User: The target is a PRC-barrel domain containing protein from Rhodobacterales.

Target sequence: MIADYIDVGSIVRGGVILTGYFNGDFKGDVLSVDGEVLGAWHSDDEEWCYLTLTGMTEHELAAPSPWMLHDSIIDLYRDANSA

Starting nanobody, numbered sequentially along the chain: QVQLVESGGGLVQAGGSLRLSCAASGSIGEDYVMGWYRQAPGKQRELVAVILGGVLTLYADSVEGRSTISSDNAKNTVYLQLSSLKPEDTAVYYCNALIANPYGPFDIDEYWGQGTQVTVSS

Predicted starting complex, target first:
Amino acid sequence: MIADYIDVGSIVRGGVILTGYFNGDFKGDVLSVDGEVLGAWHSDDEEWCYLTLTGMTEHELAAPSPWMLHDSIIDLYRDANSA
Amino acid sequence: QVQLVESGGGLVQAGGSLRLSCAASGSIGEDYVMGWYRQAPGKQRELVAVILGGVLTLYADSVEGRSTISSDNAKNTVYLQLSSLKPEDTAVYYCNALIANPYGPFDIDEYWGQGTQVTVSS
């Protein structure tokens, strides 16, 4: 489950996991620490980063760095769970 | 600049236990991967265990069920508890850290300790 997606390249903060960070890919999966797959993220040639939620074809979030994307994902996940 | 200092290695009999410690000097923040690799004579360095952001753990198959990695964020220290030790666990154990740079988020800093010898006698 979560072990199938997580490697040493993952960045973990605020209950949200982005894979493919510390290995220099700067693209990967997005999960919660509870093991839910939330979507995928990637960076472009101009260092903008994008989240695409599972099942969607267009990005839900865009940010000018992996860290700002990560923060936005934490906020998105927190808002979805506070209703 | 971060320096990693390992301790806790030594000679132990098969079936015994050891706790390795890796203390980081300097600020490592929240966005890190720290853990342990090992290298036996004549073999390639291999992953043993890592902890991601102080919360998630990954283990090599060879030590799963016989090891526990943990962190003490207040001390900037990561621990590896090894139990049920076997002669094939004999190696130099190296602490490793990958740290995100807050001022250049595509700049990743990597650090290695000097290693600590673990020797398991039969």

Advisor: All structures and binding changes here come from a model's assessment of each variant's interface, so they are computed rather than measured.

User: Assume L98D/P102K/Y103D is introduced into the binder's CDR3. Is binding predicted to drop?

Advisor: No, it's predicted to rise. D98 lies against target F22 as the leucine did, K102 only grazes target W67 where the proline packed, and position 103 has no steady contact either way. Binder framework residue L47 gains a contact with target V8. No single substitution can take the credit, and all three carry forward into the template, the best design so far.

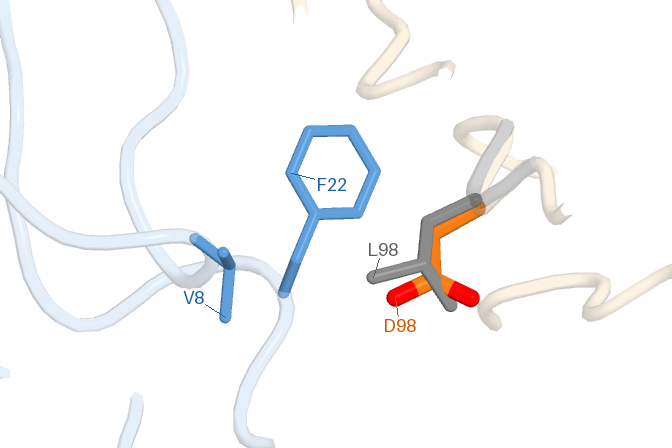
L98D with target V8 and F22, showing the old side chain in gray, the new one in orange and target residues in blue. The close-ups each come from a single predicted structure, whose polar contacts are dashed; only those that persist from model to model count as bonds in the text.

User: Is E30V, in CDR1, expected to increase affinity?

Advisor: No, a large decrease is expected. The glutamate brushes target V12 and R13, while valine brushes only V12. Binder D31 and L56 lose their packing on target I11 and V12, and binder P105 loses its backbone hydrogen bond to target Y21. An acidic side chain may suit the positive R13 nearby.

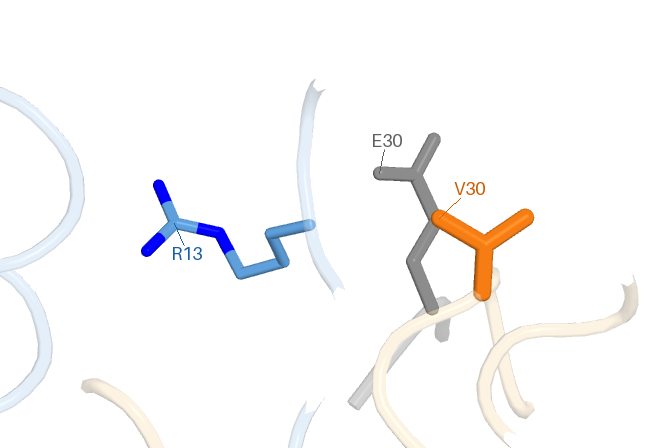
E30V with target R13.

User: Does the D107F variant hold onto the target as well as the template?

Advisor: No, it's predicted to hold far less well. This CDR3 aspartate only skims target Y21, yet with phenylalanine the model finds no convincing way to place the binder. So faint a contact doesn't explain the loss.

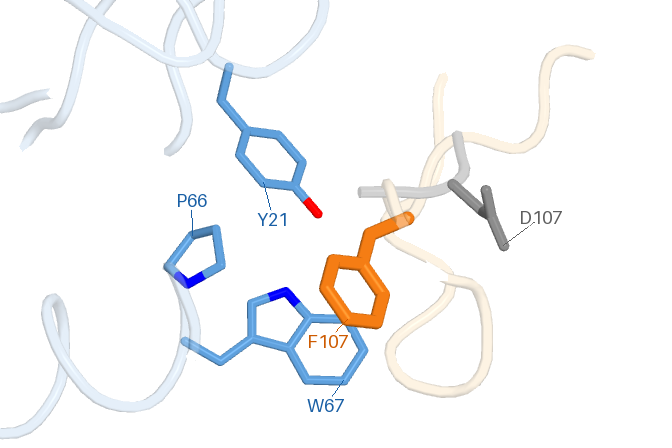
D107F overlaid on the template's pose, with target Y21, P66 and W67.

User: If I introduce G53V/V55T/F106Y, does binding go down?

Advisor: Yes, the prediction is a steep drop, with no reliable pose. In the template, CDR2's G53 grazes target V12 and V55 rests on it, while CDR3's F106 nestles against target F26, S43, E47 and P66. Added bulk at 53 or a hydroxyl at 55 or 106 could each be responsible.

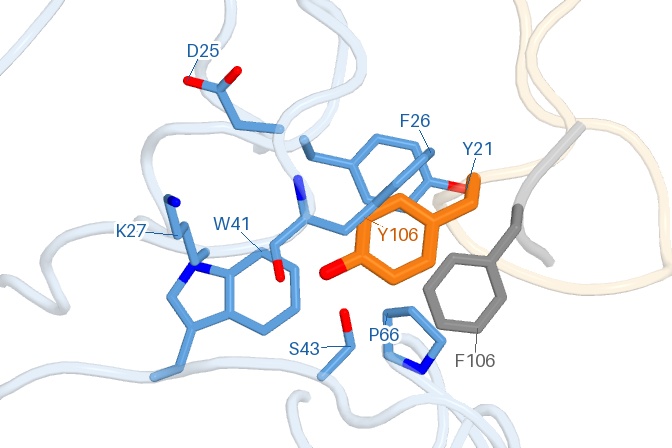
F106Y overlaid on the template's pose, with target residues including F26, S43 and P66.

User: Is P105H, in CDR3, a gain or a loss for binding?

Advisor: A large predicted loss. The proline lies against target S65 and P66, and makes a backbone hydrogen bond to target Y21. Histidine trades all of this for a hydrogen bond to the backbone of target P64. Proline's compact, rigid ring probably helps shape the loop for this surface.

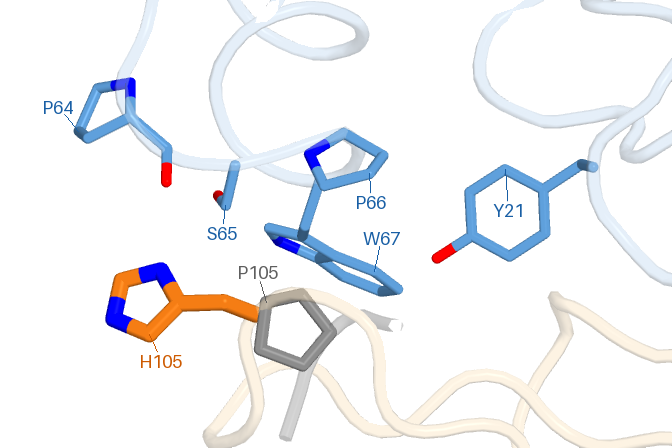
P105H with target Y21, P64, S65, P66 and W67.

User: Is L52S an improvement over the template?

Advisor: No, it's predicted to be a big step backward. This CDR2 leucine covers target S10 and V12, and with serine no dependable pose emerges. A small polar side chain likely cannot replace that nonpolar packing.

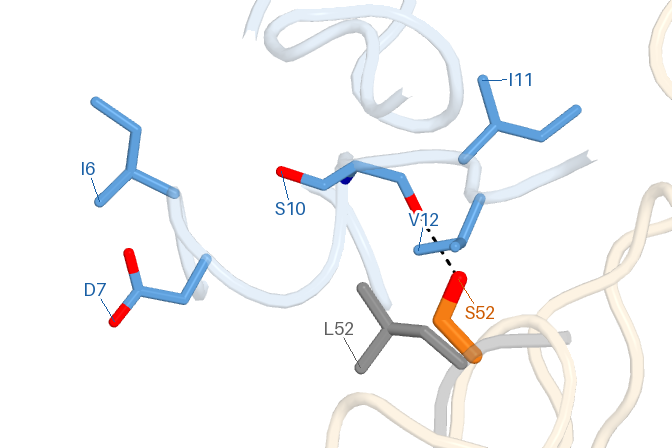
L52S with target residues including S10 and V12.

User: Assume L52N/P105D/F106Y is introduced. Is binding predicted to drop?

Advisor: Yes, it's predicted to drop sharply, and the binder's placement becomes uncertain. Three side chains that pack on the target turn more polar: L52 at target S10 and V12, P105 at S65 and P66, and F106 beside F26. The result fits the earlier losses at 52 and 105, but singles out no substitution.

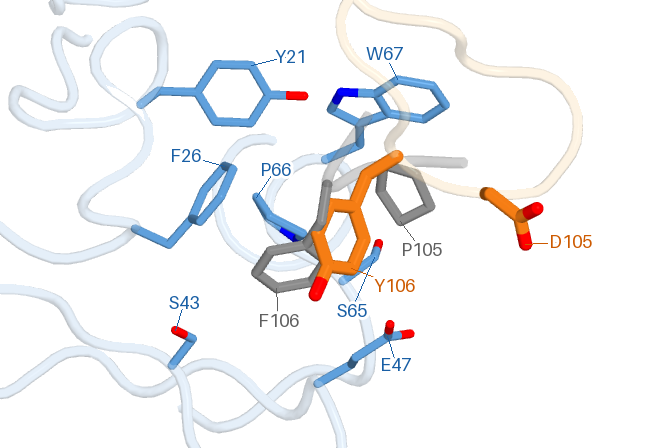
F106Y and P105D overlaid on the template's pose, with target residues including Y21, F26, S65 and P66.

User: Is F106L expected to increase affinity?

Advisor: No, a large decrease is expected, with no trustworthy pose. Leucine is still hydrophobic, so that property alone seems insufficient. The site formed by target F26, S43, E47 and P66 probably needs the size and flat face of an aromatic ring.

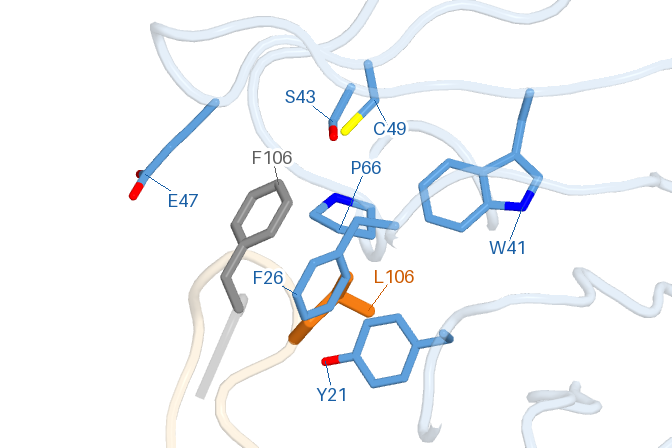
F106L overlaid on the template's pose, with target residues including F26, S43, E47 and P66.

User: Does the L56W variant, in CDR2, hold on as well as the template?

Advisor: No, its predicted hold is much weaker. Leucine sits on the target's strand residues V12 and I17, whereas tryptophan lies against target A3 and I6. Binder V33 also loses a contact with target V8. The larger ring may not fit where the leucine does.

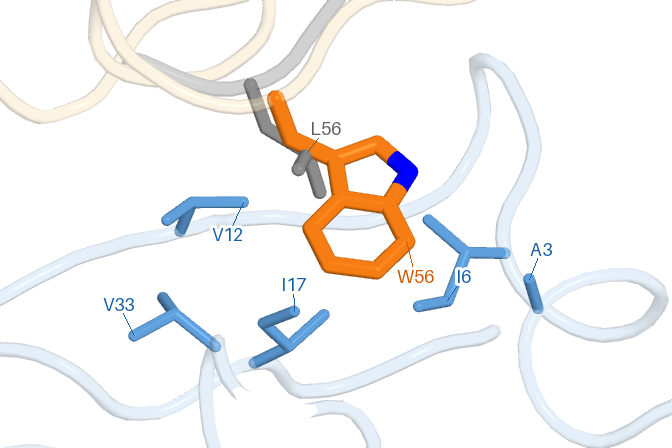
L56W with target residues including A3, I6, V12 and I17.

User: If I introduce D31G in CDR1, does binding go down?

Advisor: No, predicted binding goes up. The aspartate packs against target I11 and forms a salt bridge with R13, while glycine only lightly touches target I11, V12, R13, F22 and W67. Binder P105 also loses its hydrogen bond to target Y21. These contacts don't explain the gain, though glycine might let the loop settle more comfortably. D31G joins the template.

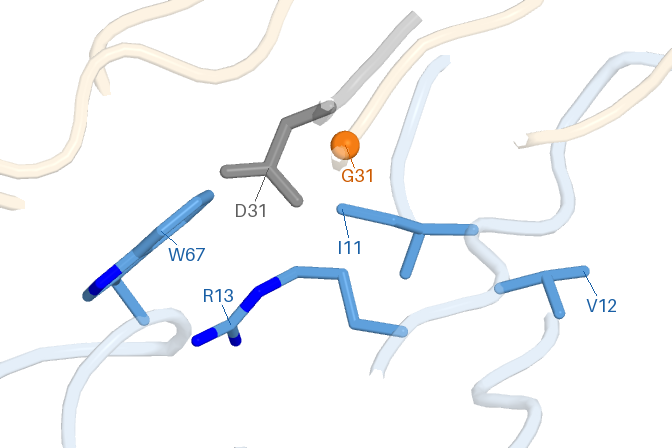
D31G with target I11, V12, R13 and W67.

User: Is V33W, also in CDR1, a gain or a loss?

Advisor: A heavy predicted loss. Tryptophan keeps the valine's contact with target F22, adds packing on target V8 and hydrogen-bonds to its backbone. Binder L56 also reaches target I6. The added contacts don't account for the drop, but the bulky ring may strain the surrounding fit.

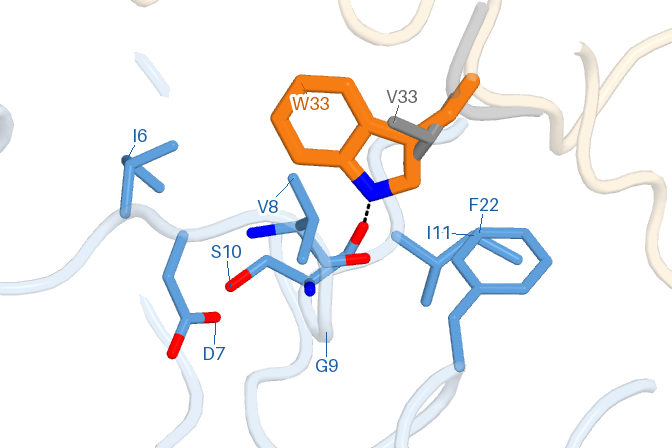
V33W with target residues including V8 and F22.

User: Is I108L, in CDR3, an improvement over the template?

Advisor: No, it's predicted to be far worse. Isoleucine rests against the target's F22 and F26 rings, while leucine ends up at target G15. The two side chains are the same size, so the position of the branch probably matters.

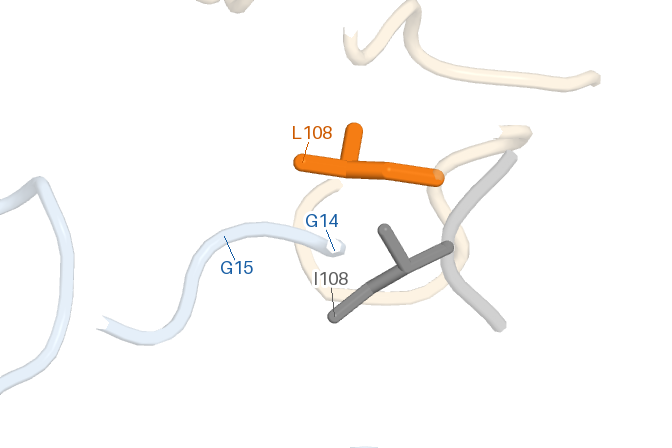
I108L with target G14 and G15, the template binder overlaid on the new pose.

User: Assume L56E is introduced. Is binding predicted to drop?

Advisor: Yes, it's predicted to fall a long way. Glutamate gives up target V12 and I17 and only skims target I2. The binder shifts, and its I108 comes away from target F26. Taken with L56W, this suggests the patch prefers a medium-sized nonpolar side chain.

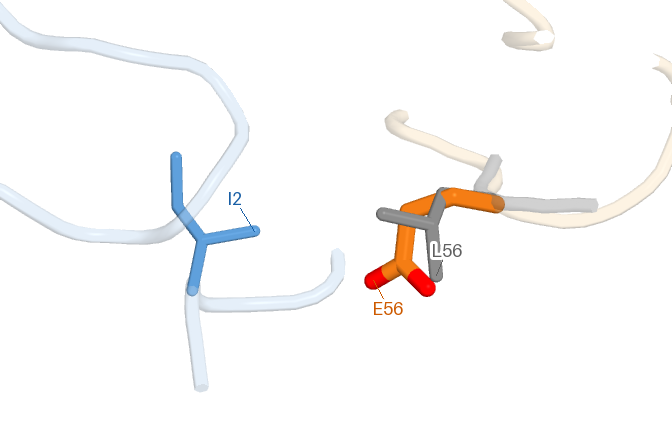
L56E with target I2, the template binder overlaid on the new pose.

User: Is V33E/G53Y/K102N expected to increase affinity?

Advisor: No, a large decrease is expected. E33 keeps target F22, and adds packing on V8 and a hydrogen bond to the G9 backbone. Y53 grazes target V12 as glycine did, and N102 meets target W67 as lysine does in the current template. Placing a charge between nonpolar V8 and F22 may be costly, but that substitution isn't isolated.

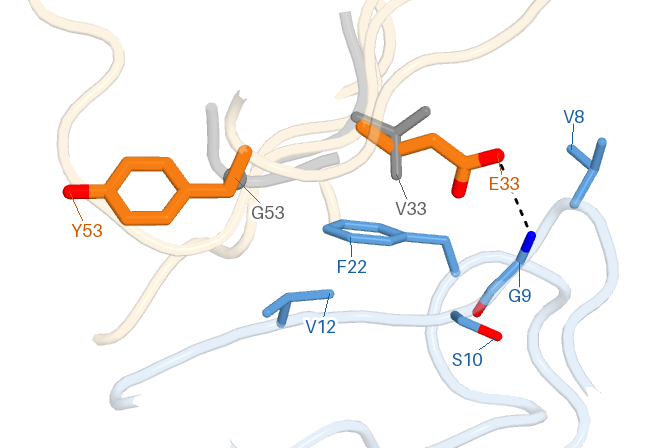
V33E and G53Y with target V8, G9, S10, V12 and F22.

User: Does the V50W/I99Q/K102L variant hold on as well as the template?

Advisor: No, it's predicted to hold much less well, and no credible pose is found. In the template, CDR2's V50 sits against target V8, while CDR3's I99 brushes target F22 and K102 lies on W67. Crowding by tryptophan is plausible, though the other two substitutions could matter as much.

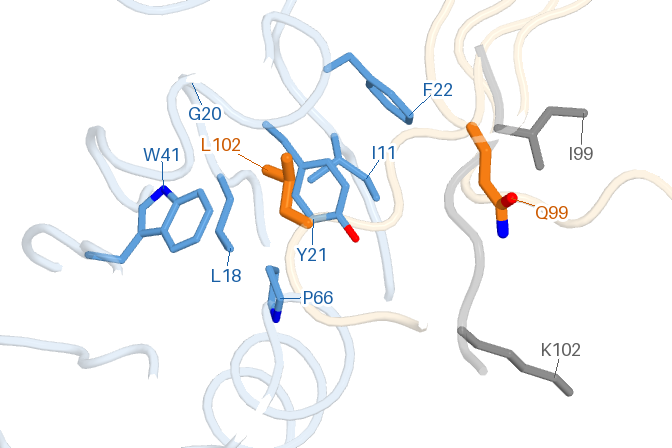
K102L and I99Q overlaid on the template's pose, with target residues including Y21 and F22.

User: If I introduce D98K, does binding go down?

Advisor: No, it's predicted to hold about steady. Lysine lies against target F22 just as aspartate does, so the sign of the charge seems to matter little here. The template keeps D98.

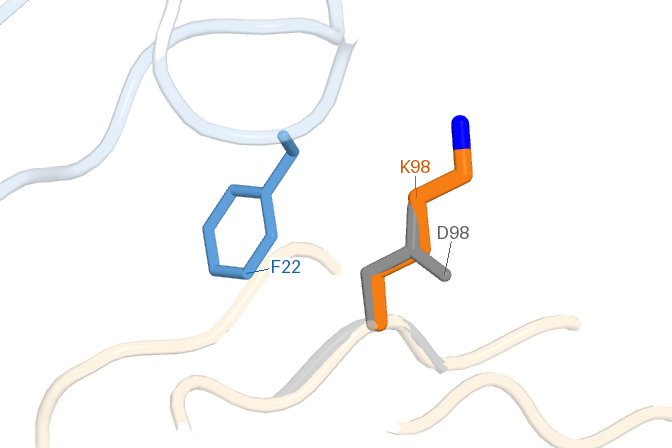
D98K with target F22.

User: Which design is best overall?

Advisor: The one carrying D31G/L98D/P102K/Y103D. It is predicted to bind far better than the starting nanobody, with moderate confidence in its modelled interface.

Final sequence: QVQLVESGGGLVQAGGSLRLSCAASGSIGEGYVMGWYRQAPGKQRELVAVILGGVLTLYADSVEGRSTISSDNAKNTVYLQLSSLKPEDTAVYYCNADIANKDGPFDIDEYWGQGTQVTVSS

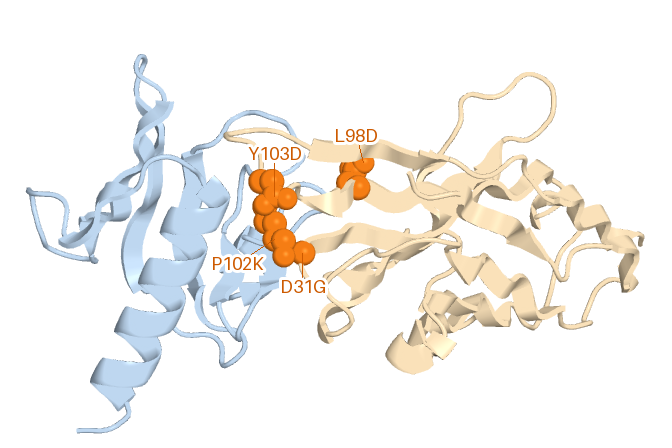
The final complex, with the target in pale blue, the binder in pale orange and side chains that differ from the start as orange spheres.

User: What does this target want from a binder?

Advisor: The predictions favor well-fitted nonpolar side chains on two patches. On one, binder L47 and V50 meet target V8, L52 covers S10 and V12, L56 covers V12 and I17, and L58 lies on I6 and D7. On the other, binder V33, A100 and I108 gather around target F22, while the F106 ring sits among target F26, S43, E47, C49 and P66.

They also favor proline at binder position 105, glutamate at 30 beside target R13, glycine at 31 and aspartate at 107, while 98 accepts either charge. They argue against tryptophan at 33 or 56, polar replacements at 52 or 56, and even the conservative-looking leucine at 106 or 108.